Biochemist: The target is an Lrp/AsnC family transcriptional regulator from the TACK group, possibly just one domain: MNSAYVLLTTNLGTEEEVMEELRSIPDVKEIFAVYGSYDIIAIINSETTQQIKELILTRLRRINNVKSTLTMHVVDKVSAAN

The starting antibody Fv, numbered sequentially along each chain, is: VH: QVQLQQSDAELVKPGASVKISCKASGYDLIGHAIHWVKQKPEQGLEWIGYIFMFSDTKKYNEKFKGKATLTADKSSSTAYMQLNSLTSEDSAVYFCKMSAKHYWGQGTTLTVSS VL: DIVMTQSQKFMSTSLGNRVSVTCKASQNVQRFLAWFQQKPGQSPKTLIYSASRRQSGVPDRFTGSGSGTDFTLTINNVQSEDLAEYFCQQSYNQILTFGGGTKLEIK

Here is the predicted structure of the unmutated complex.
Amino acid sequence: MNSAYVLLTTNLGTEEEVMEELRSIPDVKEIFAVYGSYDIIAIINSETTQQIKELILTRLRRINNVKSTLTMHVVDKVSAAN
Amino acid sequence: QVQLQQSDAELVKPGASVKISCKASGYDLIGHAIHWVKQKPEQGLEWIGYIFMFSDTKKYNEKFKGKATLTADKSSSTAYMQLNSLTSEDSAVYFCKMSAKHYWGQGTTLTVSS
Amino acid sequence: DIVMTQSQKFMSTSLGNRVSVTCKASQNVQRFLAWFQQKPGQSPKTLIYSASRRQSGVPDRFTGSGSGTDFTLTINNVQSEDLAEYFCQQSYNQILTFGGGTKLEIK
Repeated sequence: MNSAYVLLTTNLGTEEEVMEELRSIPDVKEIFAVYGSYDIIAIINSETTQQIKELILTRLRRINNVKSTLTMHVVDKVSAAN
Repeated sequence: QVQLQQSDAELVKPGASVKISCKASGYDLIGHAIHWVKQKPEQGLEWIGYIFMFSDTKKYNEKFKGKATLTADKSSSTAYMQLNSLTSEDSAVYFCKMSAKHYWGQGTTLTVSS
Repeated sequence: DIVMTQSQKFMSTSLGNRVSVTCKASQNVQRFLAWFQQKPGQSPKTLIYSASRRQSGVPDRFTGSGSGTDFTLTINNVQSEDLAEYFCQQSYNQILTFGGGTKLEIK
């Protein structure tokens, strides 16, 4: 299972509409509204990095009101210790 | 606007199987989850499950596991639901819906009669 | 399982009036609530998604409100074509569940 963090910018006032569209995509696992240079972070899981790239290009970037995306593919994940 | 087209009404005998199709005219369904919903006369709506053609991801309502099988044909952008071992309790109208845009198919009436 | 309850099975009103259809979730579904209209012999038509957002082509007189567990569909200036059954649906988890419906009659 491969993962990516996709940072999205949206048109003014459309964050909720974009988040609803993202929630309808099964391979999108988590969605965060954020403050800063980006408006939304989406976490995508798929069997291959190529599938993640295809989903971003053919589905996420075509969502109405999405202005730009930046993709960060996960290389490794380490759980925090208590 | 997106319109989902379902296959025609079916009249079948108990114990048979039926396969219902769902396709969008001029629109690609591969990137969208297609949900299936059952409605009996004078009763509520029941969610059966979804299929996401892009990754072949499926999820079923536990109540319908073994009764319904969700499949798809990517080349024709068509979703299918097969219902097995039919009884009179399966007589209903079945809808497909596209969750991202909340569009519904026209419904397929299934009548199971001896 | 998240149970969606519409306590009013039937409602009756006159043309031009304002009516409110309520829906209660058994647990917090945030804003992930949709409203559908179904006329006799027809498939459901989406009116509202994300609790308060109107679907394209839906008249302004339909409004949705609420979040969490309590939701309301308000129909202002009721028209004769609003004779229908109205359902809520939650999509908070990966399972869809529906309210039992409210039939609106116009006298």

How does it sit?

Structural biologist: All structures and binding effects here are computed, not measured. The heavy chain covers the target's I25–P26–D27 loop and the helix running from Q51 to R59. The light chain lies along the target helix carrying E16, E20 and R23. This starting design is our reference.

Biochemist: The first candidate is heavy-chain S55K+A100H. S55 hydrogen-bonds to target D27, while A100 grazes target E21, S24 and R59.

Structural biologist: Predicted affinity falls, so the reference stays. K55 forms a salt bridge with D27 and H100 meets E21, but heavy-chain K101 loses its salt bridge to E21, and heavy-chain F52 leaves target I25. The larger side chains may displace their neighbours.

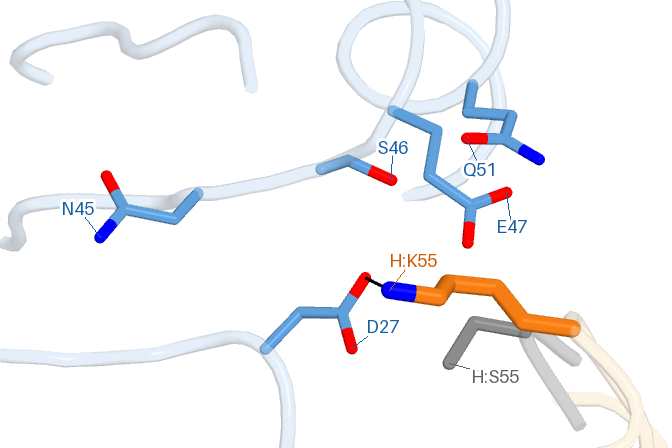
Heavy-chain S55K near target D27, S46 and Q51, with the old side chain gray, the new one orange and target residues blue. In every panel, a dashed line is a polar contact in that particular model; the text follows the consensus of the predictions, so the two can differ.

Biochemist: What about heavy-chain H32Y + light-chain R53W? H32 rests against target R59 and hydrogen-bonds to it; R53 forms a salt bridge with target E16.

Structural biologist: Predicted binding is improved, and this becomes the reference. Y32 stays against R59 without the hydrogen bond, while W53 spreads across target E16, E17 and E20. Covering the glutamates' carbon stems may be worth more than an exposed salt bridge, though either mutation could drive the gain.

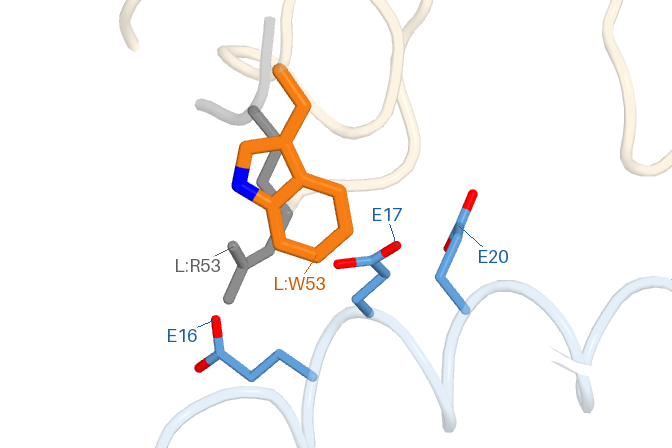
Light-chain R53W beside target E16, E17 and E20.

Biochemist: Next is heavy-chain F52Y + light-chain Y92K. F52 covers target I25, P26 and D27, and Y92's backbone hydrogen-bonds to target R23.

Structural biologist: Predicted affinity decreases sharply, and we keep the reference. No reliable binding arrangement emerges, so contacts can't tell us which mutation is responsible.

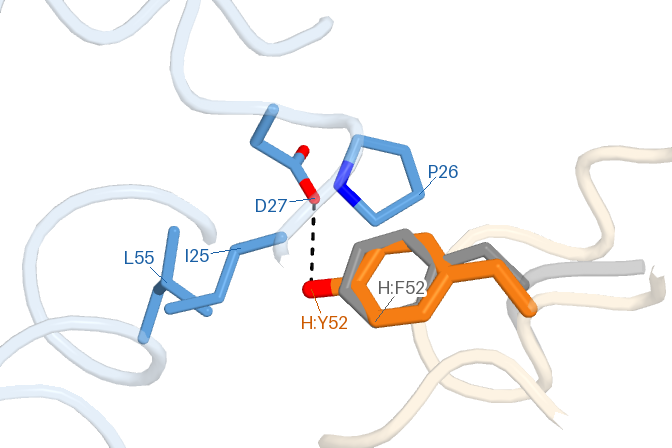
Heavy-chain F52Y with target I25, P26, D27 and L55.

Biochemist: And heavy-chain F54V + light-chain F32L? F54 lies against target Q51, E54 and L55, and F32 against target E20 and R23.

Structural biologist: The pair is expected to reduce affinity greatly, so neither is kept. V54 no longer reaches Q51, L32 loses E20, and light-chain S91 loses its backbone hydrogen bond to R23. New contacts elsewhere apparently cannot replace the surface those rings covered.

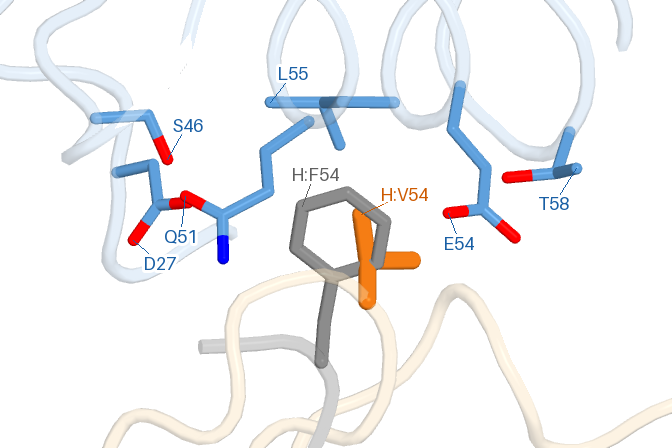
Heavy-chain F54V near target Q51, E54 and L55.

Biochemist: Light-chain N93 has no lasting contact with the target. What does N93Q do?

Structural biologist: Predicted binding is essentially unchanged, and the reference stands. The longer glutamine only brushes target R23, probably too lightly to matter.

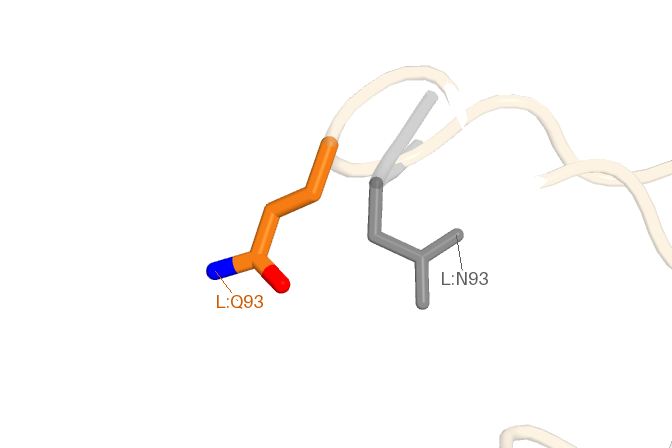
Light-chain N93Q, with no target residue close enough to be drawn.

Biochemist: Now take heavy-chain F52I + light-chain W53Y. F52 sits on the target's I25–D27 loop, and W53 on target E16, E17 and E20.

Structural biologist: Predicted affinity falls steeply, and both mutations are dropped. The complex has no dependable pose. Both side chains shrink, which could weaken separate patches at once, but that is conjecture.

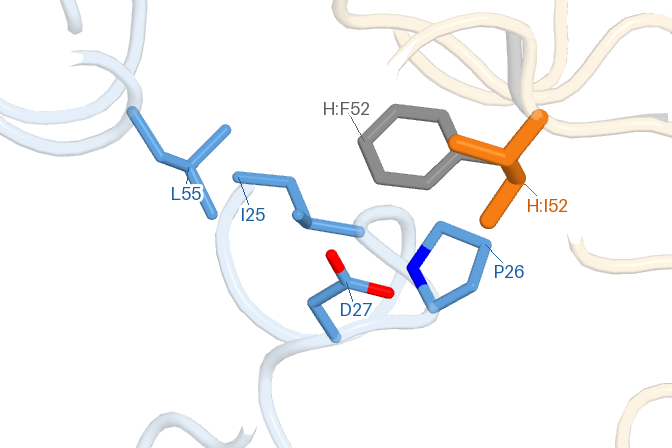
Heavy-chain F52I laid onto the earlier design's pose, near target I25, P26, D27 and L55.

Biochemist: Heavy-chain G31 hydrogen-bonds to target R59 through its backbone. How does G31Y fare?

Structural biologist: It is expected to enhance affinity and joins the reference. The backbone bond survives, while the tyrosine lies against target E54, T58 and R59 and hydrogen-bonds to E54. It seems to fill space that glycine left empty, and here a single mutation earns the credit.

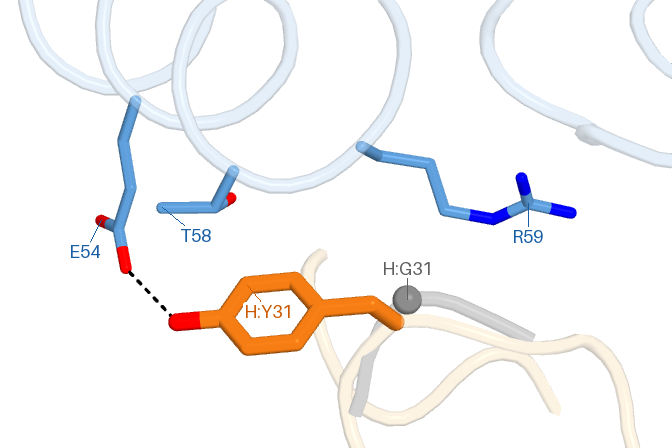
Heavy-chain G31Y with target E54, T58 and R59.

Biochemist: What of heavy-chain S55K+A100M? S55 has its hydrogen bond to target D27, and A100 now nestles against target E21.

Structural biologist: Predicted binding is greatly reduced, leaving the reference as it was. K55 again pairs with D27, but M100 only skims target E20, and heavy-chain F52 loses target I25 and D27. Both lysine candidates disturb F52, which hints at crowding, although both also enlarge residue 100.

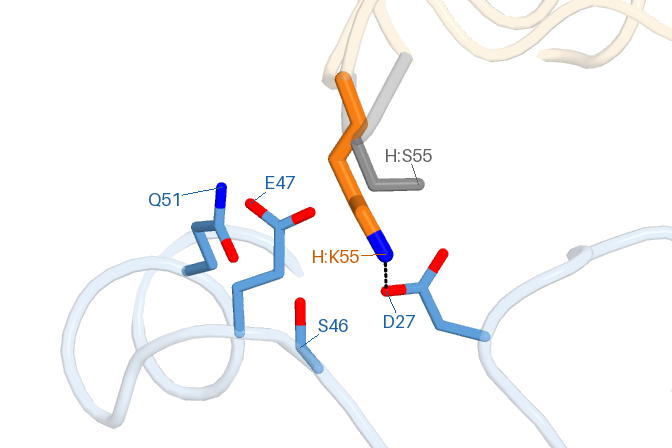
Heavy-chain S55K near target D27, S46, E47 and Q51.

Biochemist: Consider heavy-chain S99A + light-chain S91Y. S99 is in faint contact with target S24, and S91's backbone hydrogen-bonds to target R23.

Structural biologist: Predicted affinity rises, giving a new reference. A99 still just grazes S24. Y91 keeps the backbone bond, leans on target E20 and hydrogen-bonds to it. Light-chain S50 gives up its own bond to E20, and heavy-chain A100 leaves target E21. The tyrosine is the likelier contributor, but it isn't isolated.

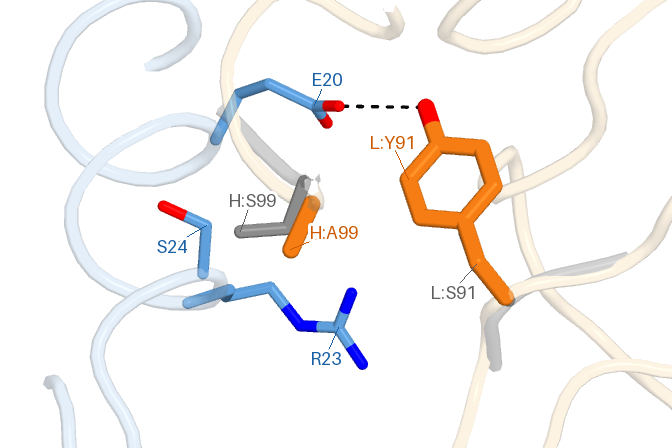
Light-chain S91Y and heavy-chain S99A with target E20, R23 and S24.

Biochemist: Then comes heavy-chain A33T+F52I. Both original residues touch target P26, with F52 also reaching I25 and D27.

Structural biologist: There is a large decrease in predicted affinity, so the reference holds. No trustworthy pose is found, as with the earlier F52I pair. Branched isoleucine may be a poor substitute for a flat ring against proline, though threonine could also interfere.

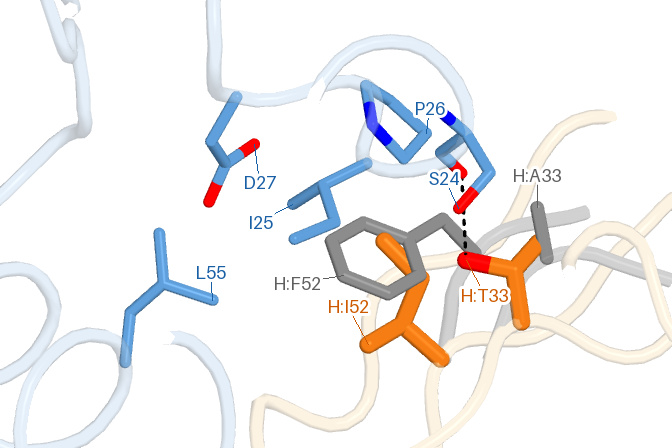
Heavy-chain A33T+F52I around target S24, I25, P26, D27 and L55.

Biochemist: How about heavy-chain A33Y+K101H? A33 touches target P26, and K101 makes a salt bridge with target E21.

Structural biologist: Predicted binding is much reduced, and neither carries forward. Y33 contacts target S24, I25 and P26, but heavy-chain Y50 loses P26 and heavy-chain F52 loses I25 and D27. H101 offers E21 a hydrogen bond in place of the salt bridge. Crowding at the loop and lost charge pairing are both plausible causes.

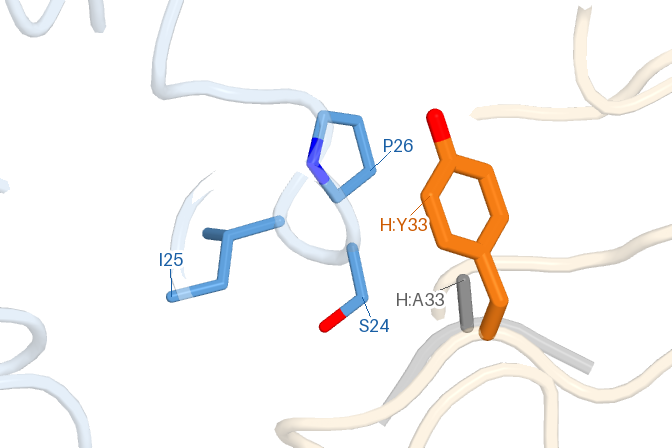
Heavy-chain A33Y beside target S24, I25 and P26.

Biochemist: Next, light-chain F32T+Y91F. F32 rests on target R23, while Y91 touches target E20 and hydrogen-bonds to both E20 and R23.

Structural biologist: Predicted affinity decreases, so we retain the reference. F91 contacts E20 and target S24 without either hydrogen bond, and T32 shifts to E20. Light-chain Y49 and W53 both lose E20. Removing a ring and a hydroxyl apparently unsettles this whole aromatic cluster.

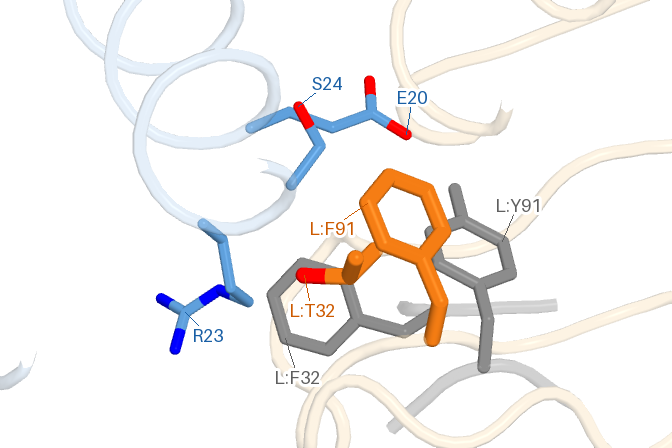
Light-chain F32T+Y91F with target E20, R23 and S24.

Biochemist: Heavy-chain A99 only just reaches target S24. What happens with A99I?

Structural biologist: This is expected to reduce affinity, and alanine stays. I99 presses more fully against S24, but heavy-chain K101 loses its salt bridge to target E21, and heavy-chain Y31 no longer lies against target E54. Despite some new contacts elsewhere, the added bulk probably shifts the fit unfavorably.

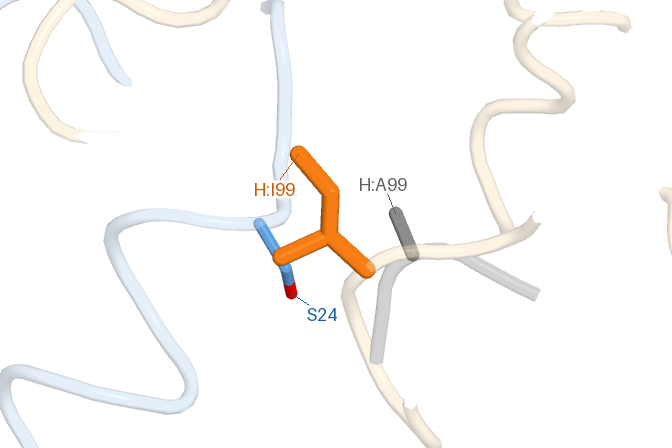
Heavy-chain A99I beside target S24.

Biochemist: And light-chain Y92N, where the tyrosine's backbone hydrogen-bonds to target R23?

Structural biologist: Predicted affinity holds about level, and the reference is unchanged. Asparagine makes the same backbone bond, suggesting that the ring contributes little.

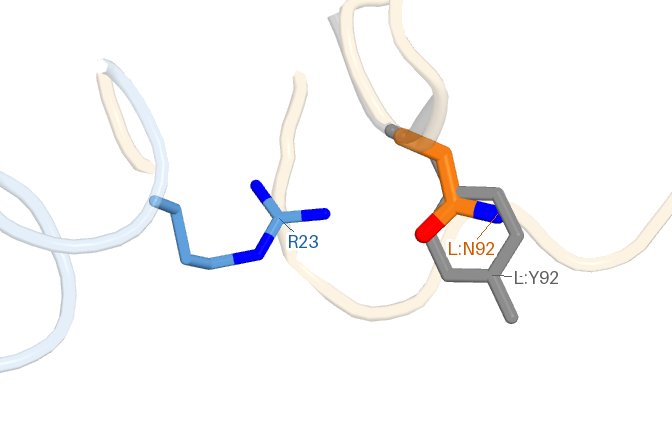
Light-chain Y92N next to target R23.

Biochemist: What does heavy-chain F52Y do alone? The phenylalanine spans target I25, P26 and D27.

Structural biologist: Predicted affinity falls a long way, so phenylalanine remains. Y52 hydrogen-bonds to D27 but loses I25. Heavy-chain S55 loses its own bond to D27, and heavy-chain Y50 leaves P26. The hydroxyl appears to compete with serine and move the ring. This mutation alone could account for the earlier result with light-chain Y92K.

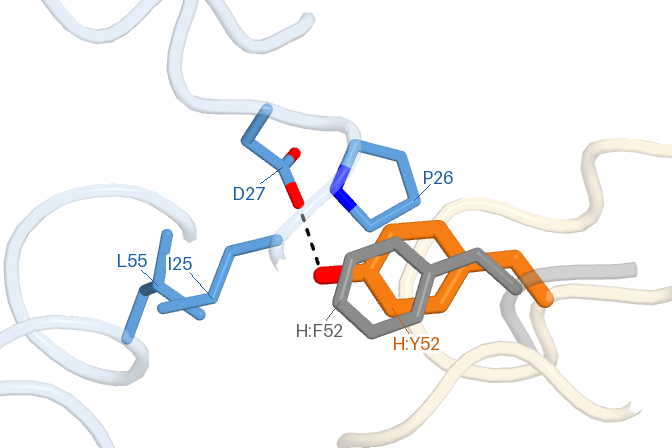
Heavy-chain F52Y against target I25, P26, D27 and L55.

Biochemist: Which design comes out best overall?

Structural biologist: The one combining heavy-chain G31Y+H32Y+S99A with light-chain R53W+S91Y. Its predicted binding is greatly improved over the start, and its interface is modelled with confidence. Its sequence is: VH: QVQLQQSDAELVKPGASVKISCKASGYDLIYYAIHWVKQKPEQGLEWIGYIFMFSDTKKYNEKFKGKATLTADKSSSTAYMQLNSLTSEDSAVYFCKMAAKHYWGQGTTLTVSS VL: DIVMTQSQKFMSTSLGNRVSVTCKASQNVQRFLAWFQQKPGQSPKTLIYSASWRQSGVPDRFTGSGSGTDFTLTINNVQSEDLAEYFCQQYYNQILTFGGGTKLEIK

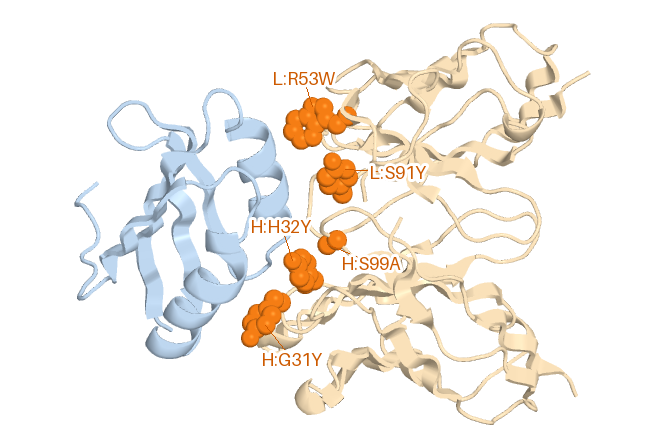
The final complex, with the target pale blue, the binder pale orange and side chains that differ from the start as orange spheres.

Biochemist: So what does this target want from a binder?

Structural biologist: The predictions favor aromatic rings lying along its charged helices. Heavy-chain Y31, Y32 and F54 cover the target's Q51–R59 stretch, while light-chain F32, Y49, W53 and Y91 cover E16–R23. Tyrosine suits heavy-chain 31 and light-chain 91, where it can both cover a target glutamate and hydrogen-bond to it.

At the target's P26 loop, they favor phenylalanine at heavy-chain 52, alongside Y50 and the small A33 and S55. Heavy-chain 99 seems best kept small, as perhaps does 100, with K101 pairing with target E21. Light-chain 92 and 93 tolerate the amide side chains tried.

They argue against a hydroxyl on heavy-chain 52 and bulk at heavy-chain 99. Shrinking the interface rings or crowding the target loop also looks costly, though that evidence comes from paired mutations. A new salt bridge or hydrogen bond is no assurance of a predicted gain if it displaces the contacts around it.